User: What surface of the target does the binder cover?

Model: It covers a mostly helical patch near the C-terminus of a helicase HerA barrel domain-containing protein from Thermoanaerobacteraceae, where hydrophobic side chains lie among charged ones. Every structure and outcome here is a prediction, and none rests on a binding measurement.

User: These are the starting sequences.

Target: MNQNHIGEVIETSTQKFLCQSIKLNDGPDFGSFVKTTSNDITIYGIVYNVSTMSDDQSRKPVAFGLSEEELKMQQPQIFELMHTYFEVQIIGYKKDRYIGLIPPKPAKIHAFTYPCDESDLKCIRENLNYIKYILNSKTGIEDELIAAAIRNLYSHDSDEKTYLIEVGKELIRLLKNDFDRYVTIKRMCNI

Binder: HSSLNKLLKEALEFAEFLLKQLKEDGYIDEKAANELSEELREVFEEVKDEDIEDEEEVREKLAEKAGKVFKRVSKKYGLKISADTIDALFEFFF

Computed backbone of the complex, before any changes:
Amino acid sequence: MNQNHIGEVIETSTQKFLCQSIKLNDGPDFGSFVKTTSNDITIYGIVYNVSTMSDDQSRKPVAFGLSEEELKMQQPQIFELMHTYFEVQIIGYKKDRYIGLIPPKPAKIHAFTYPCDESDLKCIRENLNYIKYILNSKTGIEDELIAAAIRNLYSHDSDEKTYLIEVGKELIRLLKNDFDRYVTIKRMCNI
Amino acid sequence: HSSLNKLLKEALEFAEFLLKQLKEDGYIDEKAANELSEELREVFEEVKDEDIEDEEEVREKLAEKAGKVFKRVSKKYGLKISADTIDALFEFFF
């Protein structure tokens, strides 16, 4: 089935990009994988923050105590002012084949963003570099983001325990044998 | 049976990797690492020989048997790392 896009790139770099969601209050989940194609390169990333806010700092919404339907009837202009955004940490790209490295060029402004499908997730799962990029992301939530990534990659096509074992080895190496941190991340996976 | 045997083999391989890392970082010495490796191998073979079909039952038996090994070896050698911490390190793959 064809996928519709879920967002559009509005700020971009080779390490991260920011999207506006196509639906207010309906951005992708924290820790979900997304992709965008620019310059014949498909860039893959993980969502590490989703927020809904006013574009105008002086006109933030007030808590009215109204249902969404009542608010749409009584204060429709609020929905035109508010947008949902999601922030993406880049973890790899694909040109002829999947490459778990930072892409040579950033995504283009206004490029469409899509959810990753099962074939995308397989490529990401088989290349453990995403762990390194999340650990070095400076998002302030690296451990929780790694755990979310593992949950999503395991739950989609990870019936075999080989993936979890290889992740464990890579985490031990990357965390420089910080076993307490490793156990914390492992517990957060909740698999 | 063959998917569970693969799980057991891979879990043992991770256990050996982890024991090597614990030794290299100084949490356990060579004698403790070798004894843990030998006893864990025996535990995995014992569970394999029981021909258990239920994955959760396999996990429970491994945890019980491996936990006894961790406690015994930790006490015998006075390890710097607790048996509970070692158990937590293996939980991901049991």
């Amino acid at each position: 089935m064809n996928q519709n896009h879920i967002g559009e790139v509005i700020e971009t770099s080779t390490q991260k990009f920011l999207c506006q969601s196509i639906k207010l209050n309906d951005g992708p989940d924290f820790g979900s994988f997304v992709k965008t194609t620019s310059n014949d390169i498909t860039i893959y990333g993980i969502v590490y923050n989703v927020s809904t806010m006013s574009d105008d700092q002086s006109r933030k919404p007030v808590a009215f105590g109204l249902s969404e339907e009542e608010l749409k009837m009584q204060q429709p202009q609020i929905f035109e002012l508010m947008h949902t955004y999601f922030e993406v940490q880049i973890i790899g790209y694909k040109k002829d084949r999947y490459i778990g490295l930072i892409p040579p060029k950033p995504a283009k402004i206004h490029a469409f963003t899509y959810p990753c499908d099962e074939s995308d997730l397989k490529c990401i799962r088989e290349n453990l570099n995403y762990i390194k990029y999340i650990l070095n992301s400076k998002t302030g939530i690296e451990d929780e983001l790694i755990a979310a990534a593992i949950r999503n990659l395991y739950s989609h096509d990870s019936d075999e325990k080989t993936y979890l074992i290889e992740v464990g080895k890579e985490l031990i190496r990357l965390l420089k044998n910080d076993f307490d941190r490793y156990v914390t991340i492992k517990r957060m996976c909740n698999i | 049976h063959s998917s569970l045997n693969k799980l057991l083999k891979e879990a043992l391989e991770f256990a050996e990797f982890l024991l090597k890392q614990l030794k290299e970082d100084g949490y356990i010495d060579e004698k403790a690492a070798n004894e843990l490796s030998e006893e864990l191998r025996e535990v995995f073979e014992e569970v394999k020989d029981e021909d258990i079909e239920d994955e959760e039952e396999v996990r429970e038996k491994l945890a019980e048997k491996a936990g006894k090994v961790f406690k015994r070896v930790s006490k015998k050698y006075g390890l710097k790392i607790s048996a509970d911490t070692i158990d937590a390190l293996f939980e991901f793959f049991f």

How do I tell their residues apart?

Model: The helical binder has 94 residues, and every target residue we discuss is numbered above 150. Each design is compared with the parent sequence, meaning the best one so far.

User: What happens with Phe14 to Glu?

Model: Phe14, in the binder's first helix, rests against the target's Ile165, Gly168 and Lys169. With Glu, the design is far less likely to bind, by the model, and is dropped. No reliable placement emerges for it. Putting a charge where a ring covers nonpolar surface is probably costly.

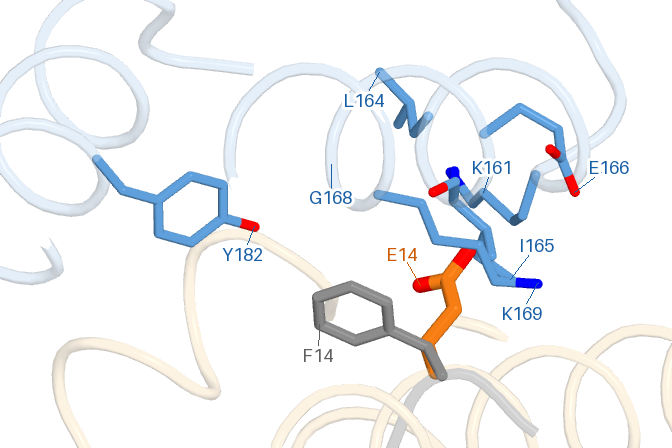
Phe14 to Glu, overlaid on the parent's pose near Ile165, Gly168 and Lys169, with the old side chain gray, the new one orange and target residues blue. Dashes in these pictures mark polar contacts in a single prediction; the discussion ignores those that don't recur across predictions.

User: What about Glu13 to Asp together with Ala66 to Phe?

Model: Neither Glu13 in the first helix nor Ala66 in the third keeps a steady hold on the target. The design scores far above the parent sequence and replaces it. Asp13 forms a salt bridge with Lys169, though it also sits near the like-charged Glu166, while Phe66 makes no lasting target contact. Elsewhere, the binder's Ile81 and Thr85 reach Phe179 and Lys6 hydrogen-bonds to Thr162, while a few contacts fade, including Leu22 against Phe179. The salt bridge may help, but neither swap can be credited alone.

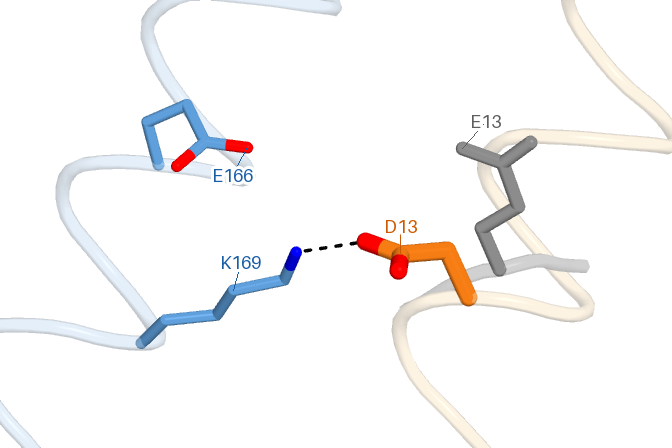
Glu13 to Asp, with the target's Glu166 and Lys169.

User: And Asp84 to Lys?

Model: Asp84, in the fourth helix, has no regular partner on the target. This design is inferior by the score, so Asp stays. Lys finds no partner either. The binder's Phe93 gains contacts while Glu91 loses a salt bridge to Arg187, so the charge reversal may act indirectly.

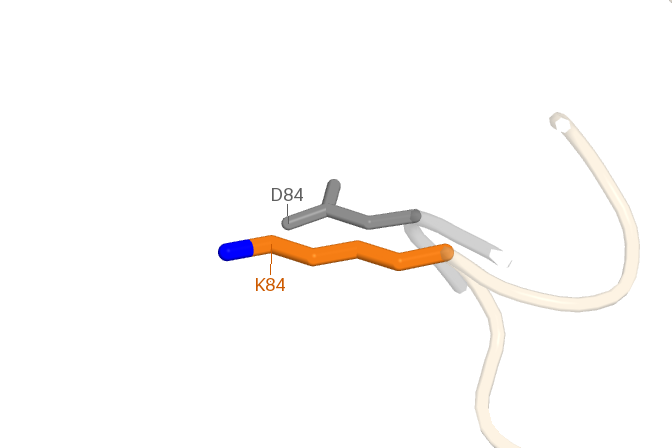
Asp84 to Lys, with no target residue close enough to be drawn.

User: How does Phe17 to Trp fare?

Model: Phe17 lies along the target's Lys169, Ile172 and Arg173. The Trp design falls far below the parent sequence in score and is set aside. Trp keeps the first two contacts but misses Arg173. The binder's Lys6 loses its bonds to Asp159 and Thr162, while Leu22 and Tyr27 meet Phe179, suggesting that the bulkier ring shifts the whole helix.

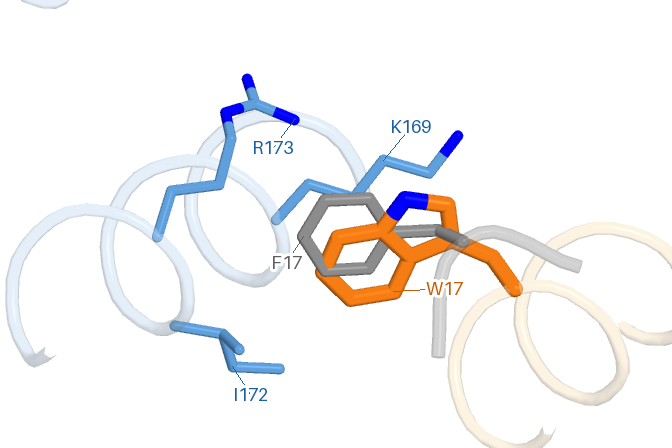
Phe17 to Trp, beside the target's Lys169, Ile172 and Arg173.

User: What comes of Gln21 to Glu with Thr85 to Pro?

Model: Gln21 leans on the target's Asn177, and Thr85 touches Phe179 and hydrogen-bonds to Asp180. By the model, the pair leaves the binder much less likely to bind, and neither swap is kept. The model cannot place this binder with confidence. Proline lacks the hydroxyl and can distort the fourth helix, but the new charge at position 21 could also be responsible.

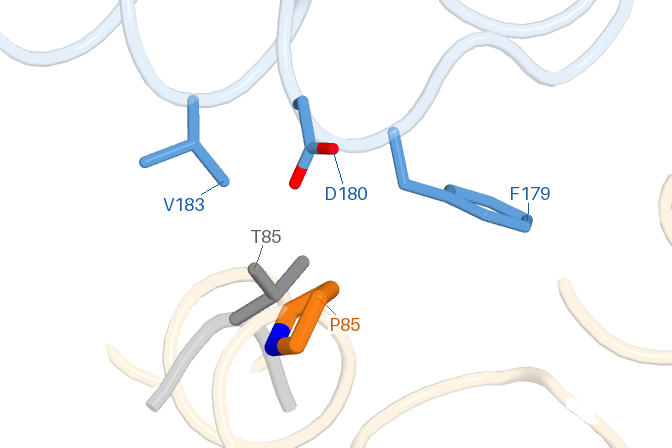
Thr85 to Pro, overlaid on the parent's pose near the target's Phe179, Asp180 and Val183.

User: What does Phe93 to Leu do?

Model: Phe93, in the binder's tail, touches the target's Ile165. The design scores about level with the parent sequence, which stays in place. Leu has no persistent target contact, so the ring's touch on Ile165 seems dispensable.

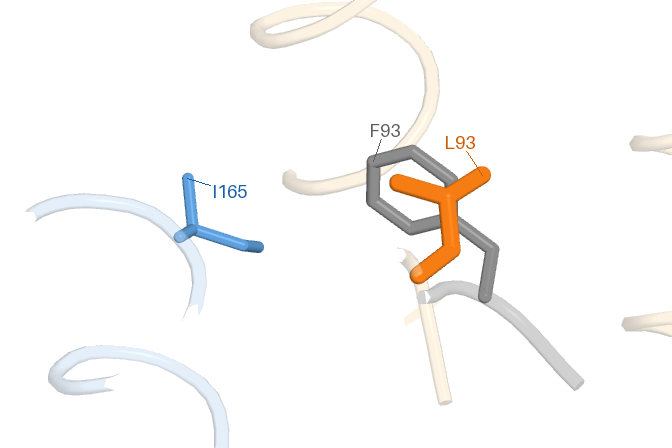
Phe93 to Leu, near the target's Ile165.

User: Suppose we take Phe17 to Tyr and Arg59 to Gln?

Model: Phe17 covers Lys169, Ile172 and Arg173, while Arg59, in the third helix, sits near the target's like-charged Lys161. The result is about as likely to bind as before, by the model, and is not carried forward. Tyr stays against Lys169 and Ile172 and hydrogen-bonds to the Lys169 backbone. Gln only grazes Lys161. A single aromatic ring seems to fit position 17, although the two swaps could be offsetting each other.

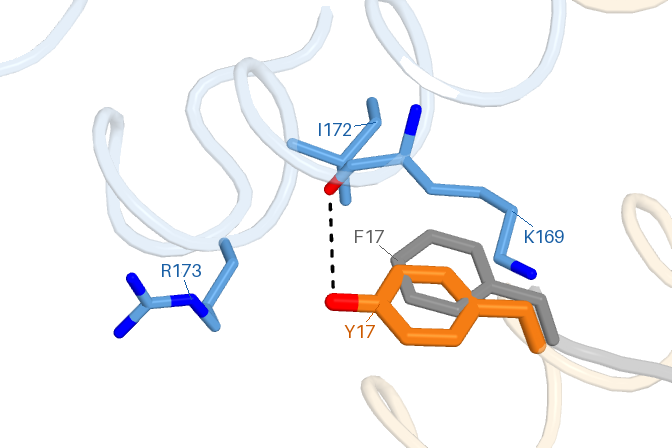
Phe17 to Tyr, with the target's Lys169, Ile172 and Arg173.

User: And Phe14 to Leu?

Model: In this parent, Phe14 contacts the target's Ile165, Lys169 and Ile172. The Leu design is greatly inferior by the score, and Phe remains. Leu reaches only Lys169, losing both isoleucines. Taken with the Glu result, this suggests that the site needs the ring's breadth as well as its nonpolar character.

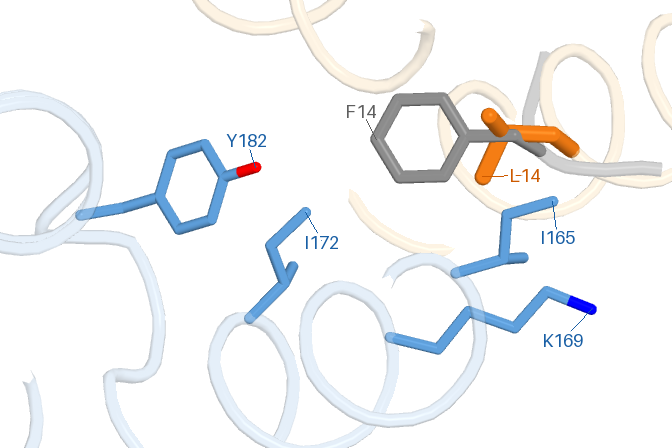
Phe14 to Leu, among the target's Ile165, Lys169, Ile172 and Tyr182.

User: How about Phe92 to Asn?

Model: Phe92, in the tail, has a backbone hydrogen bond with the target's Lys161. The model rates the Asn design more likely to bind, and it becomes the parent sequence. Asn just brushes Lys186, while the binder's Leu89 gains a backbone hydrogen bond with that lysine and Lys6 loses its bond to Thr162. Perhaps a small polar residue lets the tail settle differently, but the contacts do not fully explain the gain.

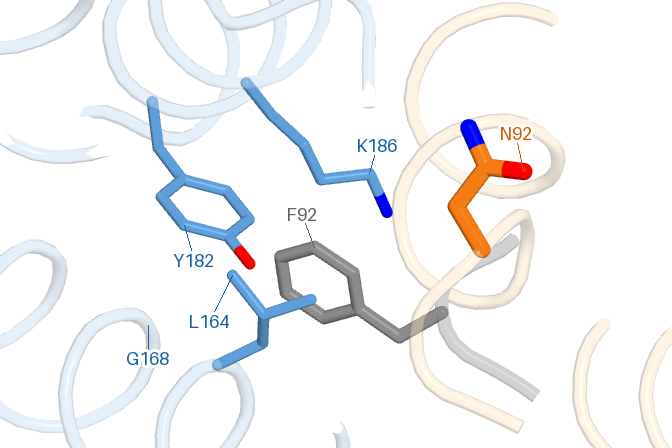
Phe92 to Asn, with the target's Leu164, Gly168, Tyr182 and Lys186.

User: What follows from Glu91 to Ser?

Model: Glu91, also in the tail, makes a backbone hydrogen bond with the target's Lys186. The score is essentially unchanged, and Glu is retained. Ser makes the same bond, as one might expect of a contact that uses the main chain.

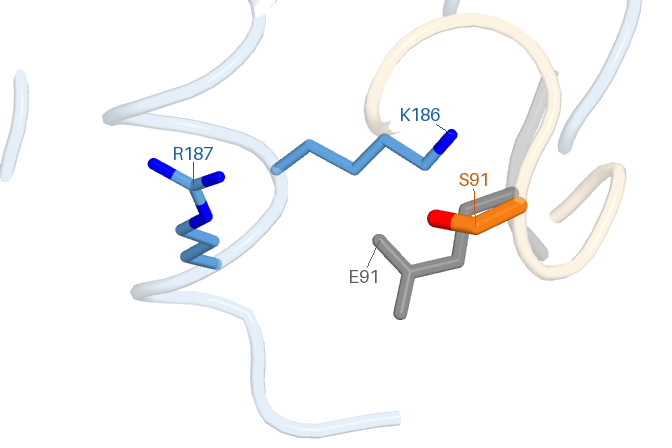
Glu91 to Ser, near the target's Lys186 and Arg187.

User: And Leu22 to Arg?

Model: Leu22, late in the first helix, only skims the target's Phe179. With Arg the design scores far below the parent sequence and is discarded. Arg does lie against Phe179, so target contacts do not account for the drop. It may bring a charge into a nonpolar spot or disturb the binder's own packing.

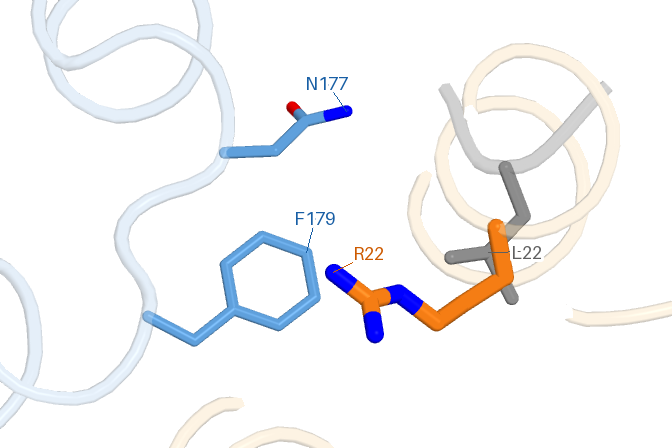
Leu22 to Arg, beside the target's Asn177 and Phe179.

User: What is the effect of Thr85 to Lys?

Model: Thr85 nestles against the target's Phe179, Asp180 and Val183 and hydrogen-bonds to Asp180. Lys makes the design less likely to bind, by the model, so Thr stays. Lys still touches Asp180 and Val183 but loses Phe179 and the hydrogen bond, and forms no salt bridge. A compact hydroxyl-bearing residue appears to suit this spot, which also fits the design containing Pro.

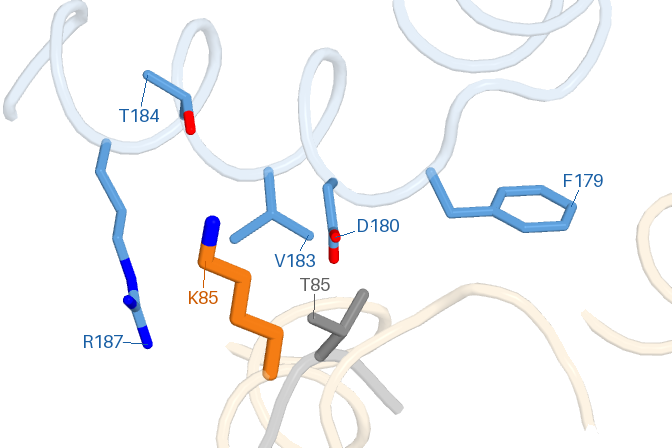
Thr85 to Lys, with the target's Phe179, Asp180, Val183 and Arg187.

User: What about Lys6 to Tyr?

Model: Lys6, early in the first helix, forms a salt bridge with the target's Asp159. The two designs are comparable by the score, and the parent sequence stands. Tyr makes no steady contact, and the binder's Glu10 lets go of Thr162 and Ile165. These interactions at the edge apparently contribute little.

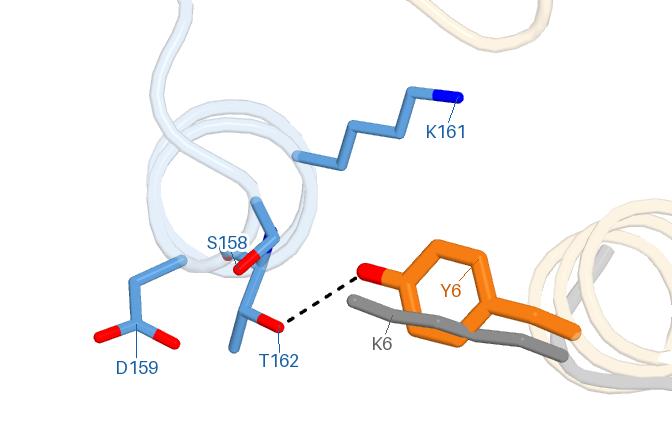
Lys6 to Tyr, near the target's Asp159, Lys161 and Thr162.

User: How does Asp25 to Leu turn out?

Model: Asp25, at the end of the first helix, hydrogen-bonds to Asn177 in a target loop. The design scores below the parent sequence and is not kept. Leu rests against Asn177 but cannot make that bond, so this loop probably prefers a polar partner.

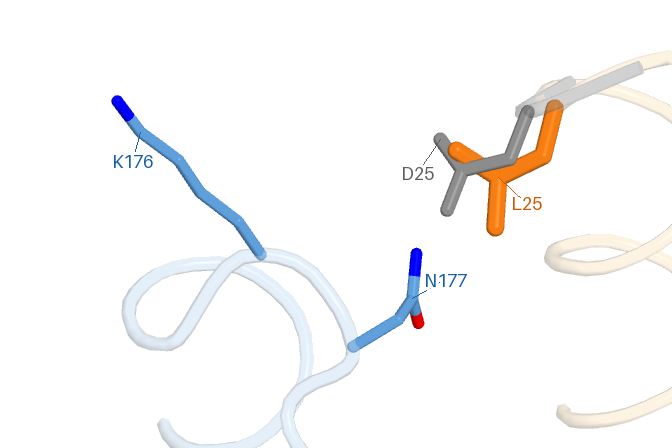
Asp25 to Leu, with the target's Lys176 and Asn177.

User: And Glu10 to Leu?

Model: Glu10, in the first helix, hydrogen-bonds to the target's Thr162 and touches Ile165. The Leu design is superior by the score and takes over as the parent sequence. Leu fits against Lys161, Thr162 and Ile165. The binder's Phe14 also gains Ile165 and Tyr182, and Glu55 forms a salt bridge with Lys161. Extending the nonpolar contact along the helix seems to outweigh the lost hydrogen bond.

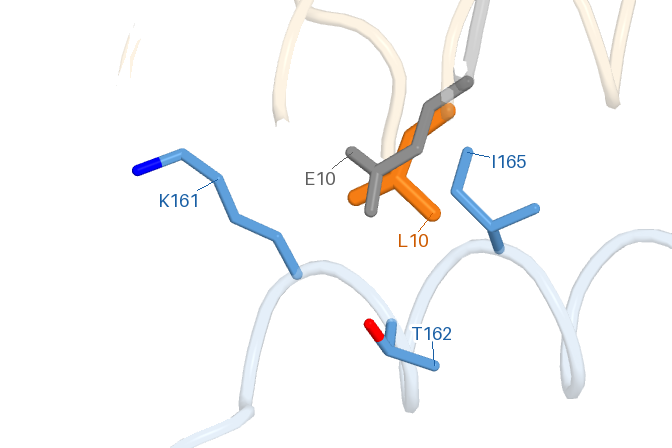
Glu10 to Leu, against the target's Lys161, Thr162 and Ile165.

User: Which design is best overall?

Model: It carries Glu10 to Leu, Glu13 to Asp, Ala66 to Phe and Phe92 to Asn. It scores far above the start, and its predicted interface is confident.

Final binder: HSSLNKLLKLALDFAEFLLKQLKEDGYIDEKAANELSEELREVFEEVKDEDIEDEEEVREKLAEKFGKVFKRVSKKYGLKISADTIDALFENFF

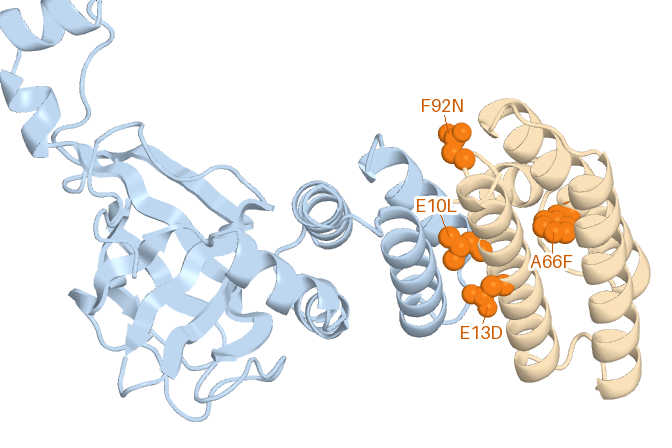
The whole final complex, with the target pale blue, the binder pale orange and side chains that differ from the start as orange spheres.

User: So what does this target want from a binder?

Model: The predictions favor a nonpolar stripe on the binder's first helix, facing the target's Ile165 and Ile172, with Leu at 10, Phe at 14 and a single aromatic ring at 17. In the final model, the binder's Leu18, Ile81 and Leu89 gather around Phe179, and Phe94 lies against Leu164 and Tyr182.

Around these, the predictions favor polar partners: Asp25 for the target's Asn177, Thr85 for Asp180, and possibly Asp13 for Lys169. Asn is preferred to Phe at binder position 92, while positions 6, 91 and 93 tolerate the swaps tried. The predictions argue against Glu or Leu at 14, Trp at 17, Arg at 22, Leu at 25, Lys at 84 or 85, and Glu at 21 combined with Pro at 85.